Our starting design is a 92-residue minibinder that lays its second and third helices against a cell wall-binding protein from Enterobacterales. Every structure here is a computed model, and every effect on binding is predicted from those models, not measured.

The target sequence is: MKTYSILAVLLSTFLLTACNSEPSEKDIYNAFKSVVDRSNASMKALNSSIPEKDLLRIDYVKKVSCTEEANNVYNCIVDASISNMKQTKPVKLVKSDGIWKEIQQ

The starting binder is: MTLLEKIKALLDEMKEYLEQILQKVIEKAASGDEEKAENLKAYLSTFSNARKAYVKLYEEMKAGSASEEEKQLLYDLIEFYINQMVDALENN

Co-folded model of the target and the binder:
Amino acid sequence: MKTYSILAVLLSTFLLTACNSEPSEKDIYNAFKSVVDRSNASMKALNSSIPEKDLLRIDYVKKVSCTEEANNVYNCIVDASISNMKQTKPVKLVKSDGIWKEIQQ
Amino acid sequence: MTLLEKIKALLDEMKEYLEQILQKVIEKAASGDEEKAENLKAYLSTFSNARKAYVKLYEEMKAGSASEEEKQLLYDLIEFYINQMVDALENN
Repeated sequence: MKTYSILAVLLSTFLLTACNSEPSEKDIYNAFKSVVDRSNASMKALNSSIPEKDLLRIDYVKKVSCTEEANNVYNCIVDASISNMKQTKPVKLVKSDGIWKEIQQ
Repeated sequence: MTLLEKIKALLDEMKEYLEQILQKVIEKAASGDEEKAENLKAYLSTFSNARKAYVKLYEEMKAGSASEEEKQLLYDLIEFYINQMVDALENN
């Protein structure tokens, strides 16, 4: 009896679909970088002489988990450090035009 | 409220959060949680310096003729920092 193919295919399809549909750690990093870059651009616009040491930097971003809320909307737990300020927090991410963005909770 | 009035309110809110972060530093150090105490000190230092700079910008905008776009930039920056302060208080 050769009945294991259907179960293996269903399990593989489920795992591939789940992995493909949620934000990756790189996607989360890029969402954080977008916010940090916008904030740094605003600081430079208000003070063109601001030293680099006074700008924000991403030290690391780690994806802990993500939970789907809706199509292309995920609530993720993220462990990050920005300018030595460590945080582990929920973030809401939405995918629009192939790009994940953090939105206000 | 005007944008300048909103900025002032946010700067006052920052001050209140700085006081709460300082209290948490004292609490975590006293309880022996040095990792959290050191993390909160990084927040305290960064946010205190930011608030001083933004108070200075606010006073310059109040005394001068800043555009609405410049006021909005400062408002958004302060709001970003407030969100980070709330996160620090909730997660430490």

On the binder's second helix, Y43, T46 and F47 gather around target M85, while N39 and Y43 hydrogen-bond to the backbone of target K86. Binder L57, L73 and L74 meet target L46, and binder D87 forms a salt bridge with target K89.

We begin with E to I at position 35 and L to F at position 77. Binder E35 has no steady partner, while L77 rests against target S39, S42 and M43. This mutant is expected to reduce affinity sharply. No reliable pose emerges, so contacts cannot tell us why.

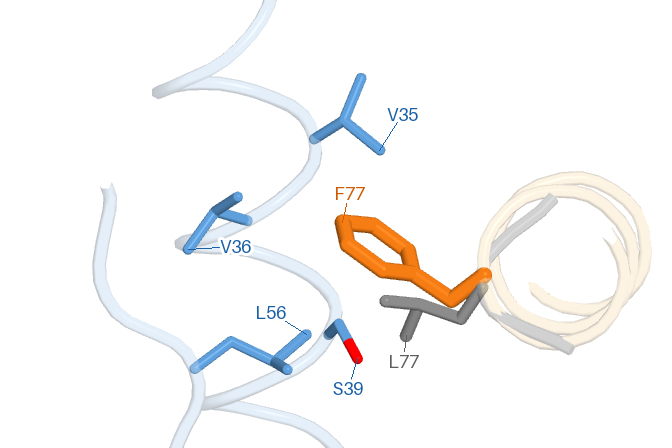
L to F at position 77 near target V35, S39 and L56, with the old side chain overlaid in gray, the new one orange and target residues blue. Each close-up shows one of several predicted models, with close polar atoms joined by dashes; the discussion ignores those that don't recur across predictions.

Next come L to Y at position 74, which touches target L46, and N to I at position 91, which grazes target T88 and K89. Predicted affinity hardly moves, so we keep the starting design. The pose shifts, with Y74 brushing target S42 and I91 meeting target M85 and K86. Hydrogen bonds gained and lost elsewhere may cancel out.

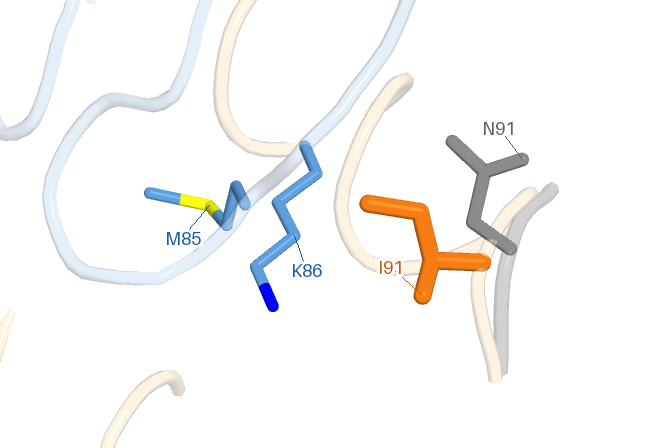
N to I at position 91, overlaid beside target M85 and K86.

Now L to F at position 77 is paired with Q to D at position 84, whose glutamine hydrogen-bonds to target Q87. We expect much lower affinity. The binder cannot be placed with confidence, and suspicion falls on the recurring F77.

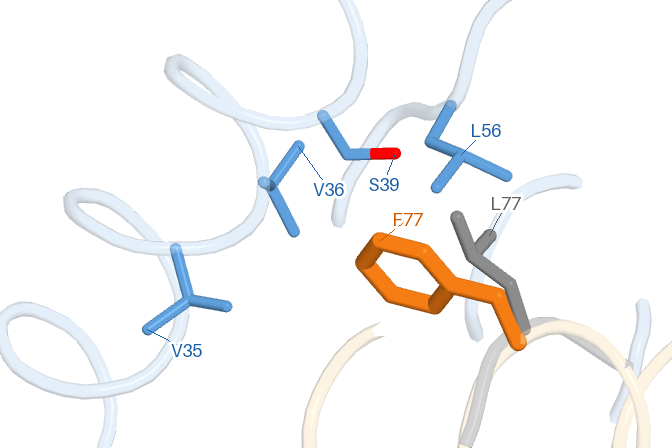
L to F at position 77, overlaid near target V35, V36, S39 and L56.

What about L to Y at position 77 alone, against target S39, S42 and M43? It is expected to reduce affinity greatly, and leaves no dependable pose. The site probably fits leucine's shape better than an aromatic ring.

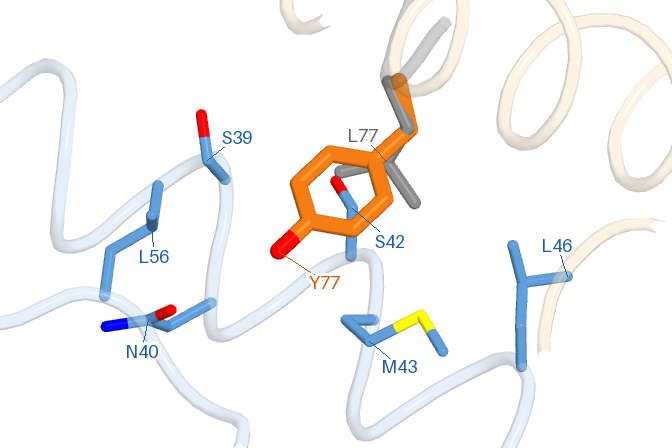
L to Y at position 77, among target S39, S42 and M43.

Take E to R at position 70, where the glutamate only skims target L46. This is expected to enhance affinity, giving us the best design so far. R70 lies against target L46 and hydrogen-bonds to the backbone of A45 and L46, likely because arginine has the reach and donor groups that glutamate lacks. Binder Y81 also picks up target M43.

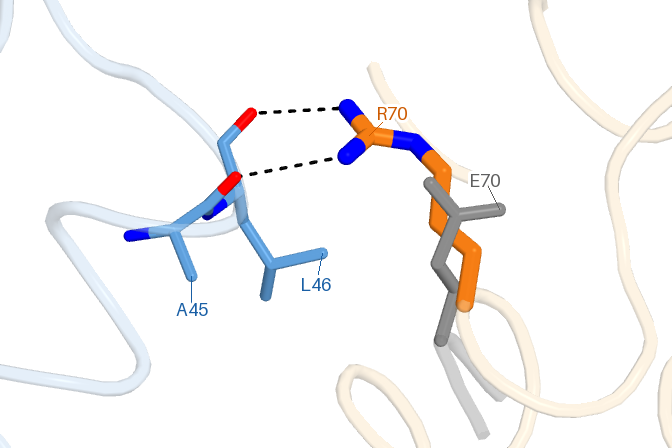
E to R at position 70, beside target A45 and L46.

Keeping R70, we try L to E at position 74, on target L46, and N to H at position 91, at the edge of target T88, K89 and P90. Predicted affinity falls steeply. In a shifted pose, H91 bonds to the backbone of target K86, binder N39 and Y43 lose that partner, and E74 has no stable contact. A charge may sit poorly beside the target's leucine.

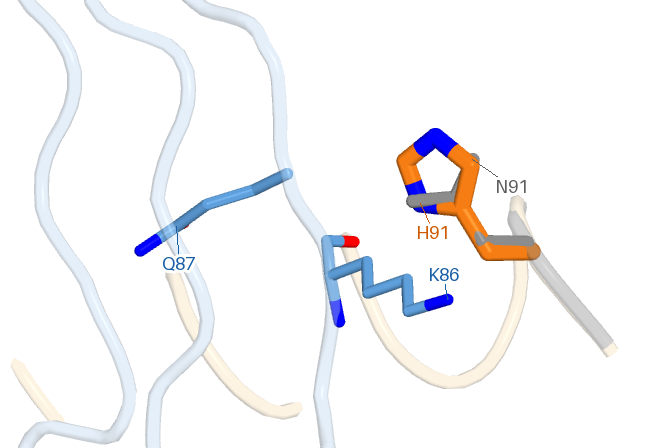
N to H at position 91, overlaid near target K86 and Q87.

Consider L to V at position 73 with L to S at position 77. Together these leucines cover target S39, S42, M43 and L46. The pair is expected to reduce affinity. V73 keeps only target L46 and S77 makes glancing contacts, suggesting too little hydrophobic bulk.

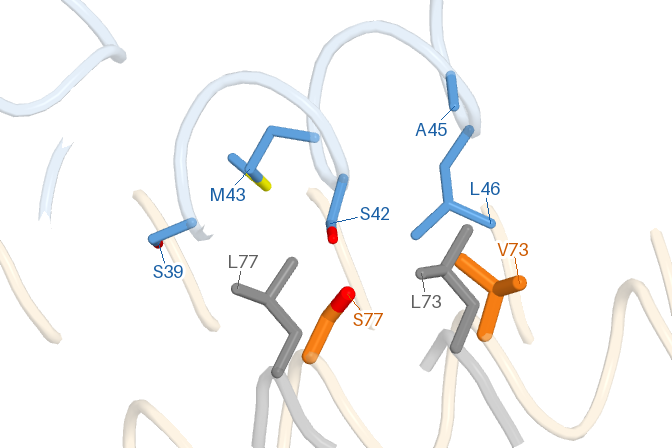
L to V at position 73 and L to S at position 77, facing target S42, M43 and L46.

At the same two leucines, we try L to F at position 73 and L to V at position 77. A large reduction in affinity is predicted. F73 adds target A45, while V77 loses target S39. The ring may crowd its site, or valine, a poor helix former, may fall short.

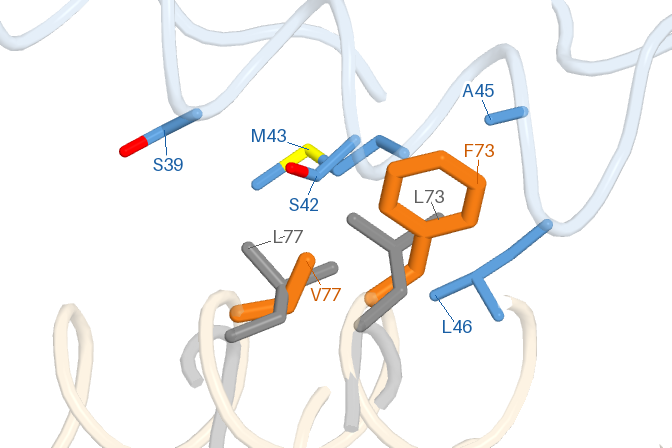
L to F at position 73 and L to V at position 77, facing target S39, S42 and A45.

The next mutant has L to T at position 74 and Y to E at position 81, which touch target L46 and M43 respectively. Expected affinity drops heavily. There is no trustworthy pose, but polar replacements plausibly suit these greasy partners badly.

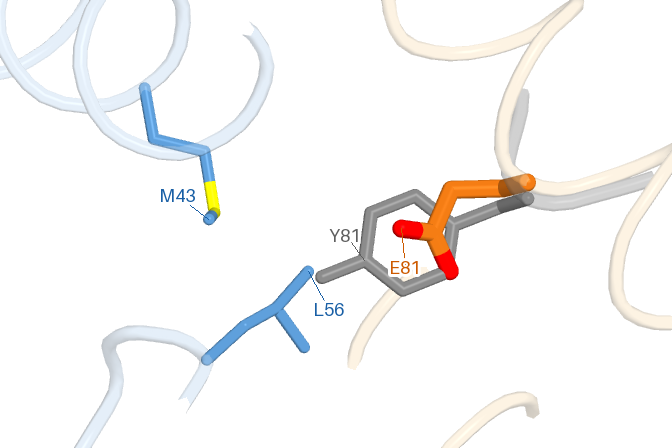
Y to E at position 81, near target M43 and L56.

Then come Y to E at position 43 and F to Y at position 80. Y43 engages target M85, K86 and Q87, and F80 covers target V35, S39 and L56. This is expected to reduce affinity severely, and the pose is uncertain. Losing one ring or burying a hydroxyl on the other could be responsible.

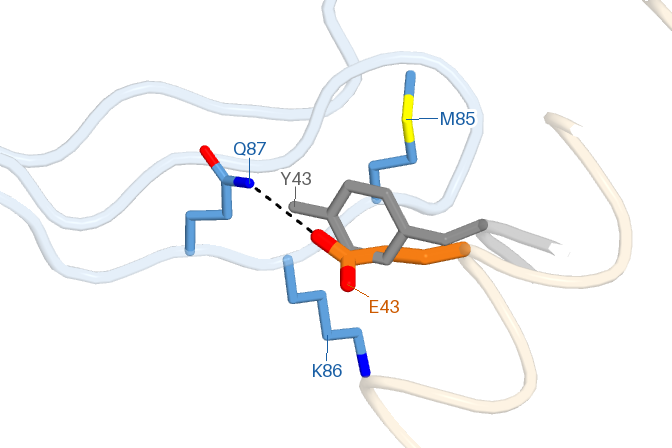
Y to E at position 43, beside target M85, K86 and Q87.

We also try Y to F at position 43, removing that hydrogen-bonding hydroxyl, with Q to M at position 84, now only brushing target Q87. The combination is expected to enhance affinity greatly and becomes the best design so far. F43 lies along target M85, K86 and Q87, while binder M84 grazes target L56 and binder Y81 settles against it. Nonpolar packing seems to outweigh the lost bonds, though neither mutation can claim sole credit.

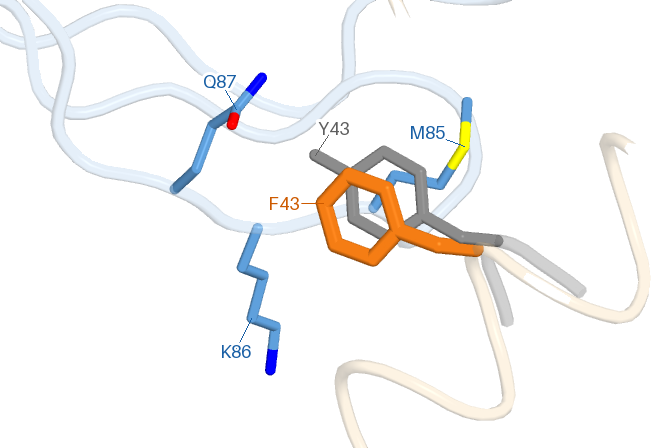
Y to F at position 43, against target M85, K86 and Q87.

From there we make F to Y at position 43, on that same target strand, and N to D at position 83, which skims target Q104. Modelled affinity is far lower. The binder sits differently, with Y43 bonding to the backbone of target N84. D83 forms a salt bridge with target K89 but approaches target E102, so repulsion may contribute.

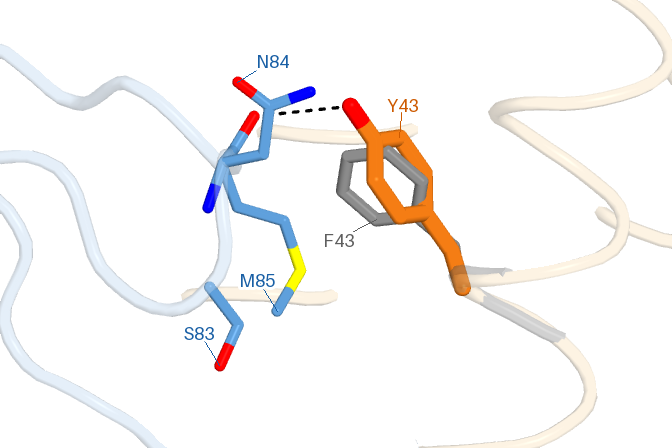
F to Y at position 43, overlaid near target S83, N84 and M85.

N to H at position 39 changes a residue that touches target K86 and bonds to its backbone. The mutation is expected to reduce affinity. H39 keeps both interactions, but binder F43 loses target K86, perhaps because the bulkier histidine disturbs nearby packing.

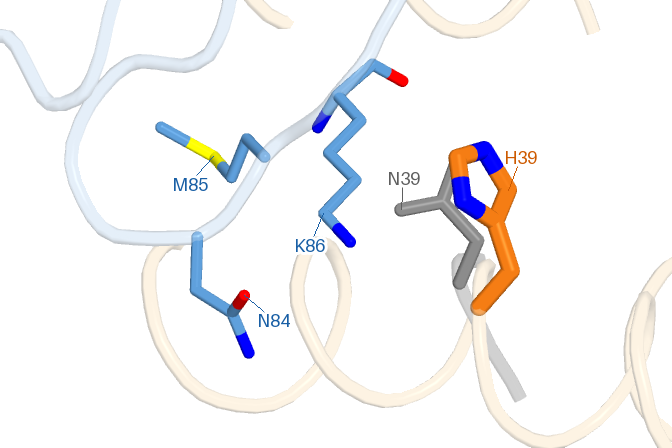
N to H at position 39, beside target N84, M85 and K86.

Now take L to I at position 73, on target S42 and L46, with M to V at position 84, lightly touching target L56. Predicted affinity declines. I73 keeps its partners, V84 skims target Q87, and binder Y81 loses target L56. Two beta-branched residues may suit this helix less well.

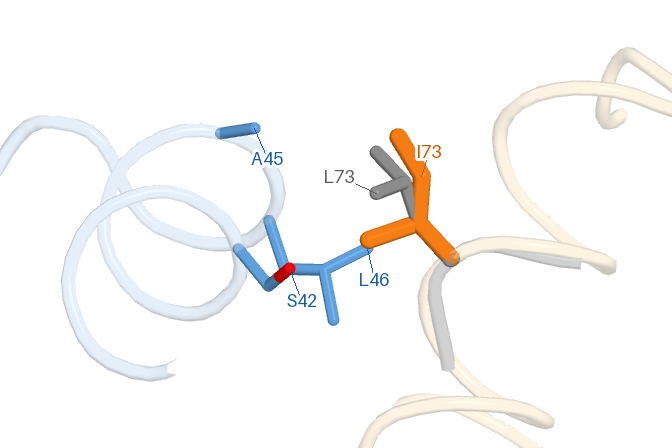
L to I at position 73, near target S42, A45 and L46.

L to M at position 57 alters another contact with target L46. We expect essentially unchanged affinity, and leucine stays. M57 holds the same partner, so either hydrophobic chain appears to serve.

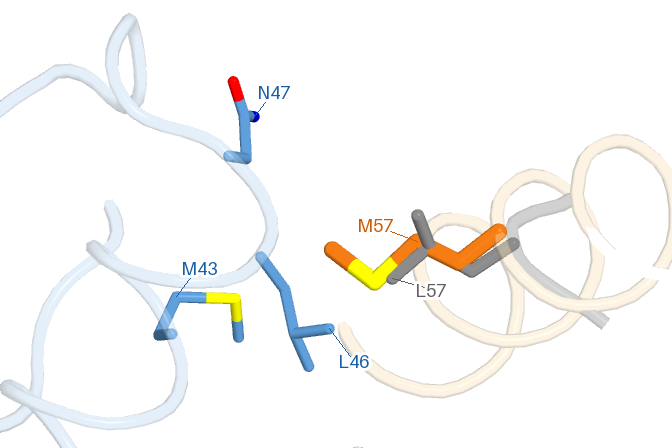
L to M at position 57, near target M43, L46 and N47.

With M to F at position 61, we replace a residue that scarcely reaches target L46. Predicted affinity holds level, so methionine remains. F61 makes equally faint contact, suggesting a peripheral position.

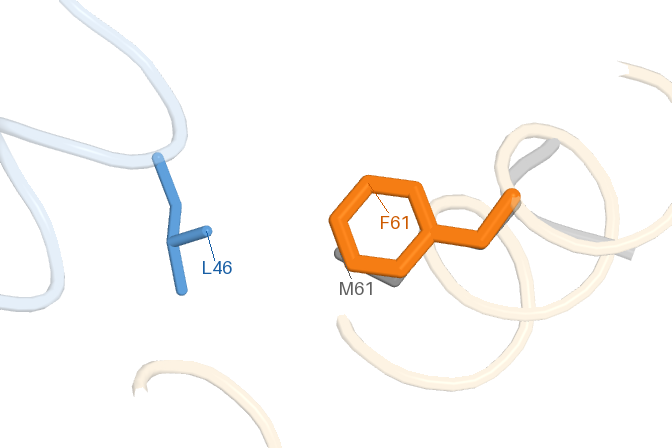
M to F at position 61, near target L46.

Next are A to I at position 53, which has no steady partner, and Y to F at position 54, which grazes target M43. Together they are expected to enhance affinity, making this the best design so far. I53 meets target D54, F54 rests on target M43, and binder N49 gains a hydrogen bond to target D54. A closer fit along the second helix is the likely reason.

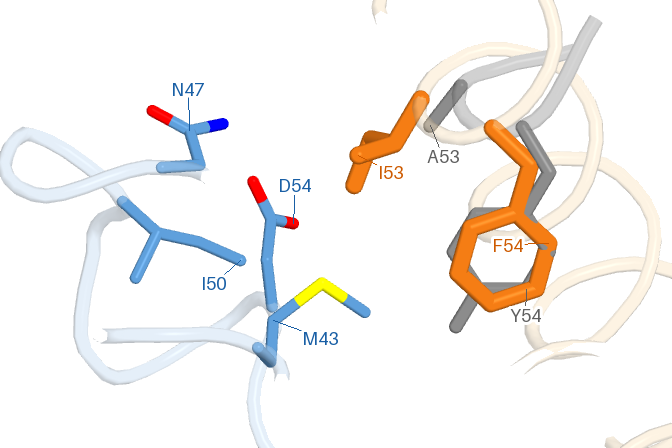
A to I at position 53 and Y to F at position 54, near target M43, I50 and D54.

On that background, L to A at position 74 trims a side chain touching target L46. Expected affinity is about the same, and we retain leucine. A74 still contacts target L46, and binder L77 now reaches it too, possibly compensating.

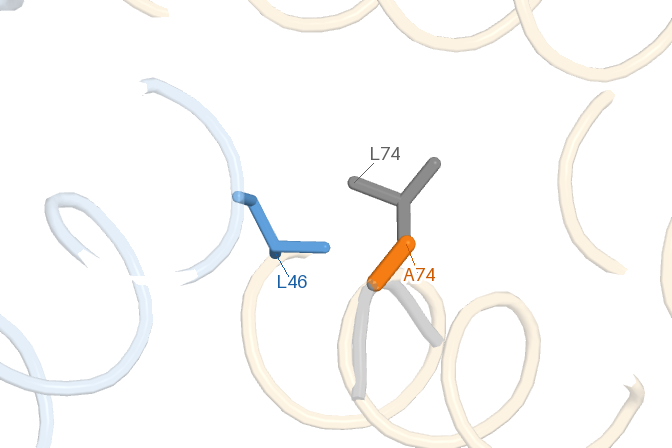
L to A at position 74, beside target L46.

The best design overall carries F43, I53, F54, R70 and M84. Its interface is confidently modelled, and its predicted affinity is far above that of the start.

Its sequence is: MTLLEKIKALLDEMKEYLEQILQKVIEKAASGDEEKAENLKAFLSTFSNARKIFVKLYEEMKAGSASEERKQLLYDLIEFYINMMVDALENN

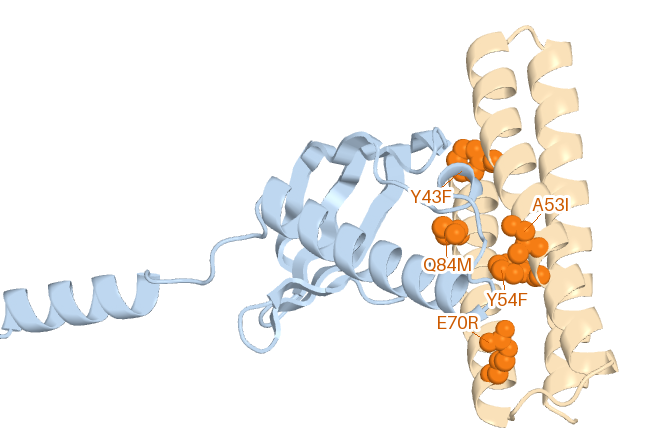
The final complex, with the target pale blue, the binder pale orange and mutated side chains as orange spheres.

So what does this target want? Against its helical patch from S39 to L46, the predictions favor binder leucines at 73 and especially 77, with arginine at 70 to reach the backbone. Along the target strand from M85 to Q87, they favor asparagine at binder position 39 and phenylalanine at 43, the latter together with methionine at 84. Binder I53 and F54 help as a pair, while binder F80 and Y81 cover hydrophobic surface around target L56. Positions 57, 61 and 74 allow some nonpolar variation.

The predictions argue against aromatic or smaller residues at 77 and histidine at 39. Less certainly, because these mutations come in pairs, they also disfavor acidic residues at 43, 74, 81 and 83, and beta-branched replacements along the contact face of the third helix.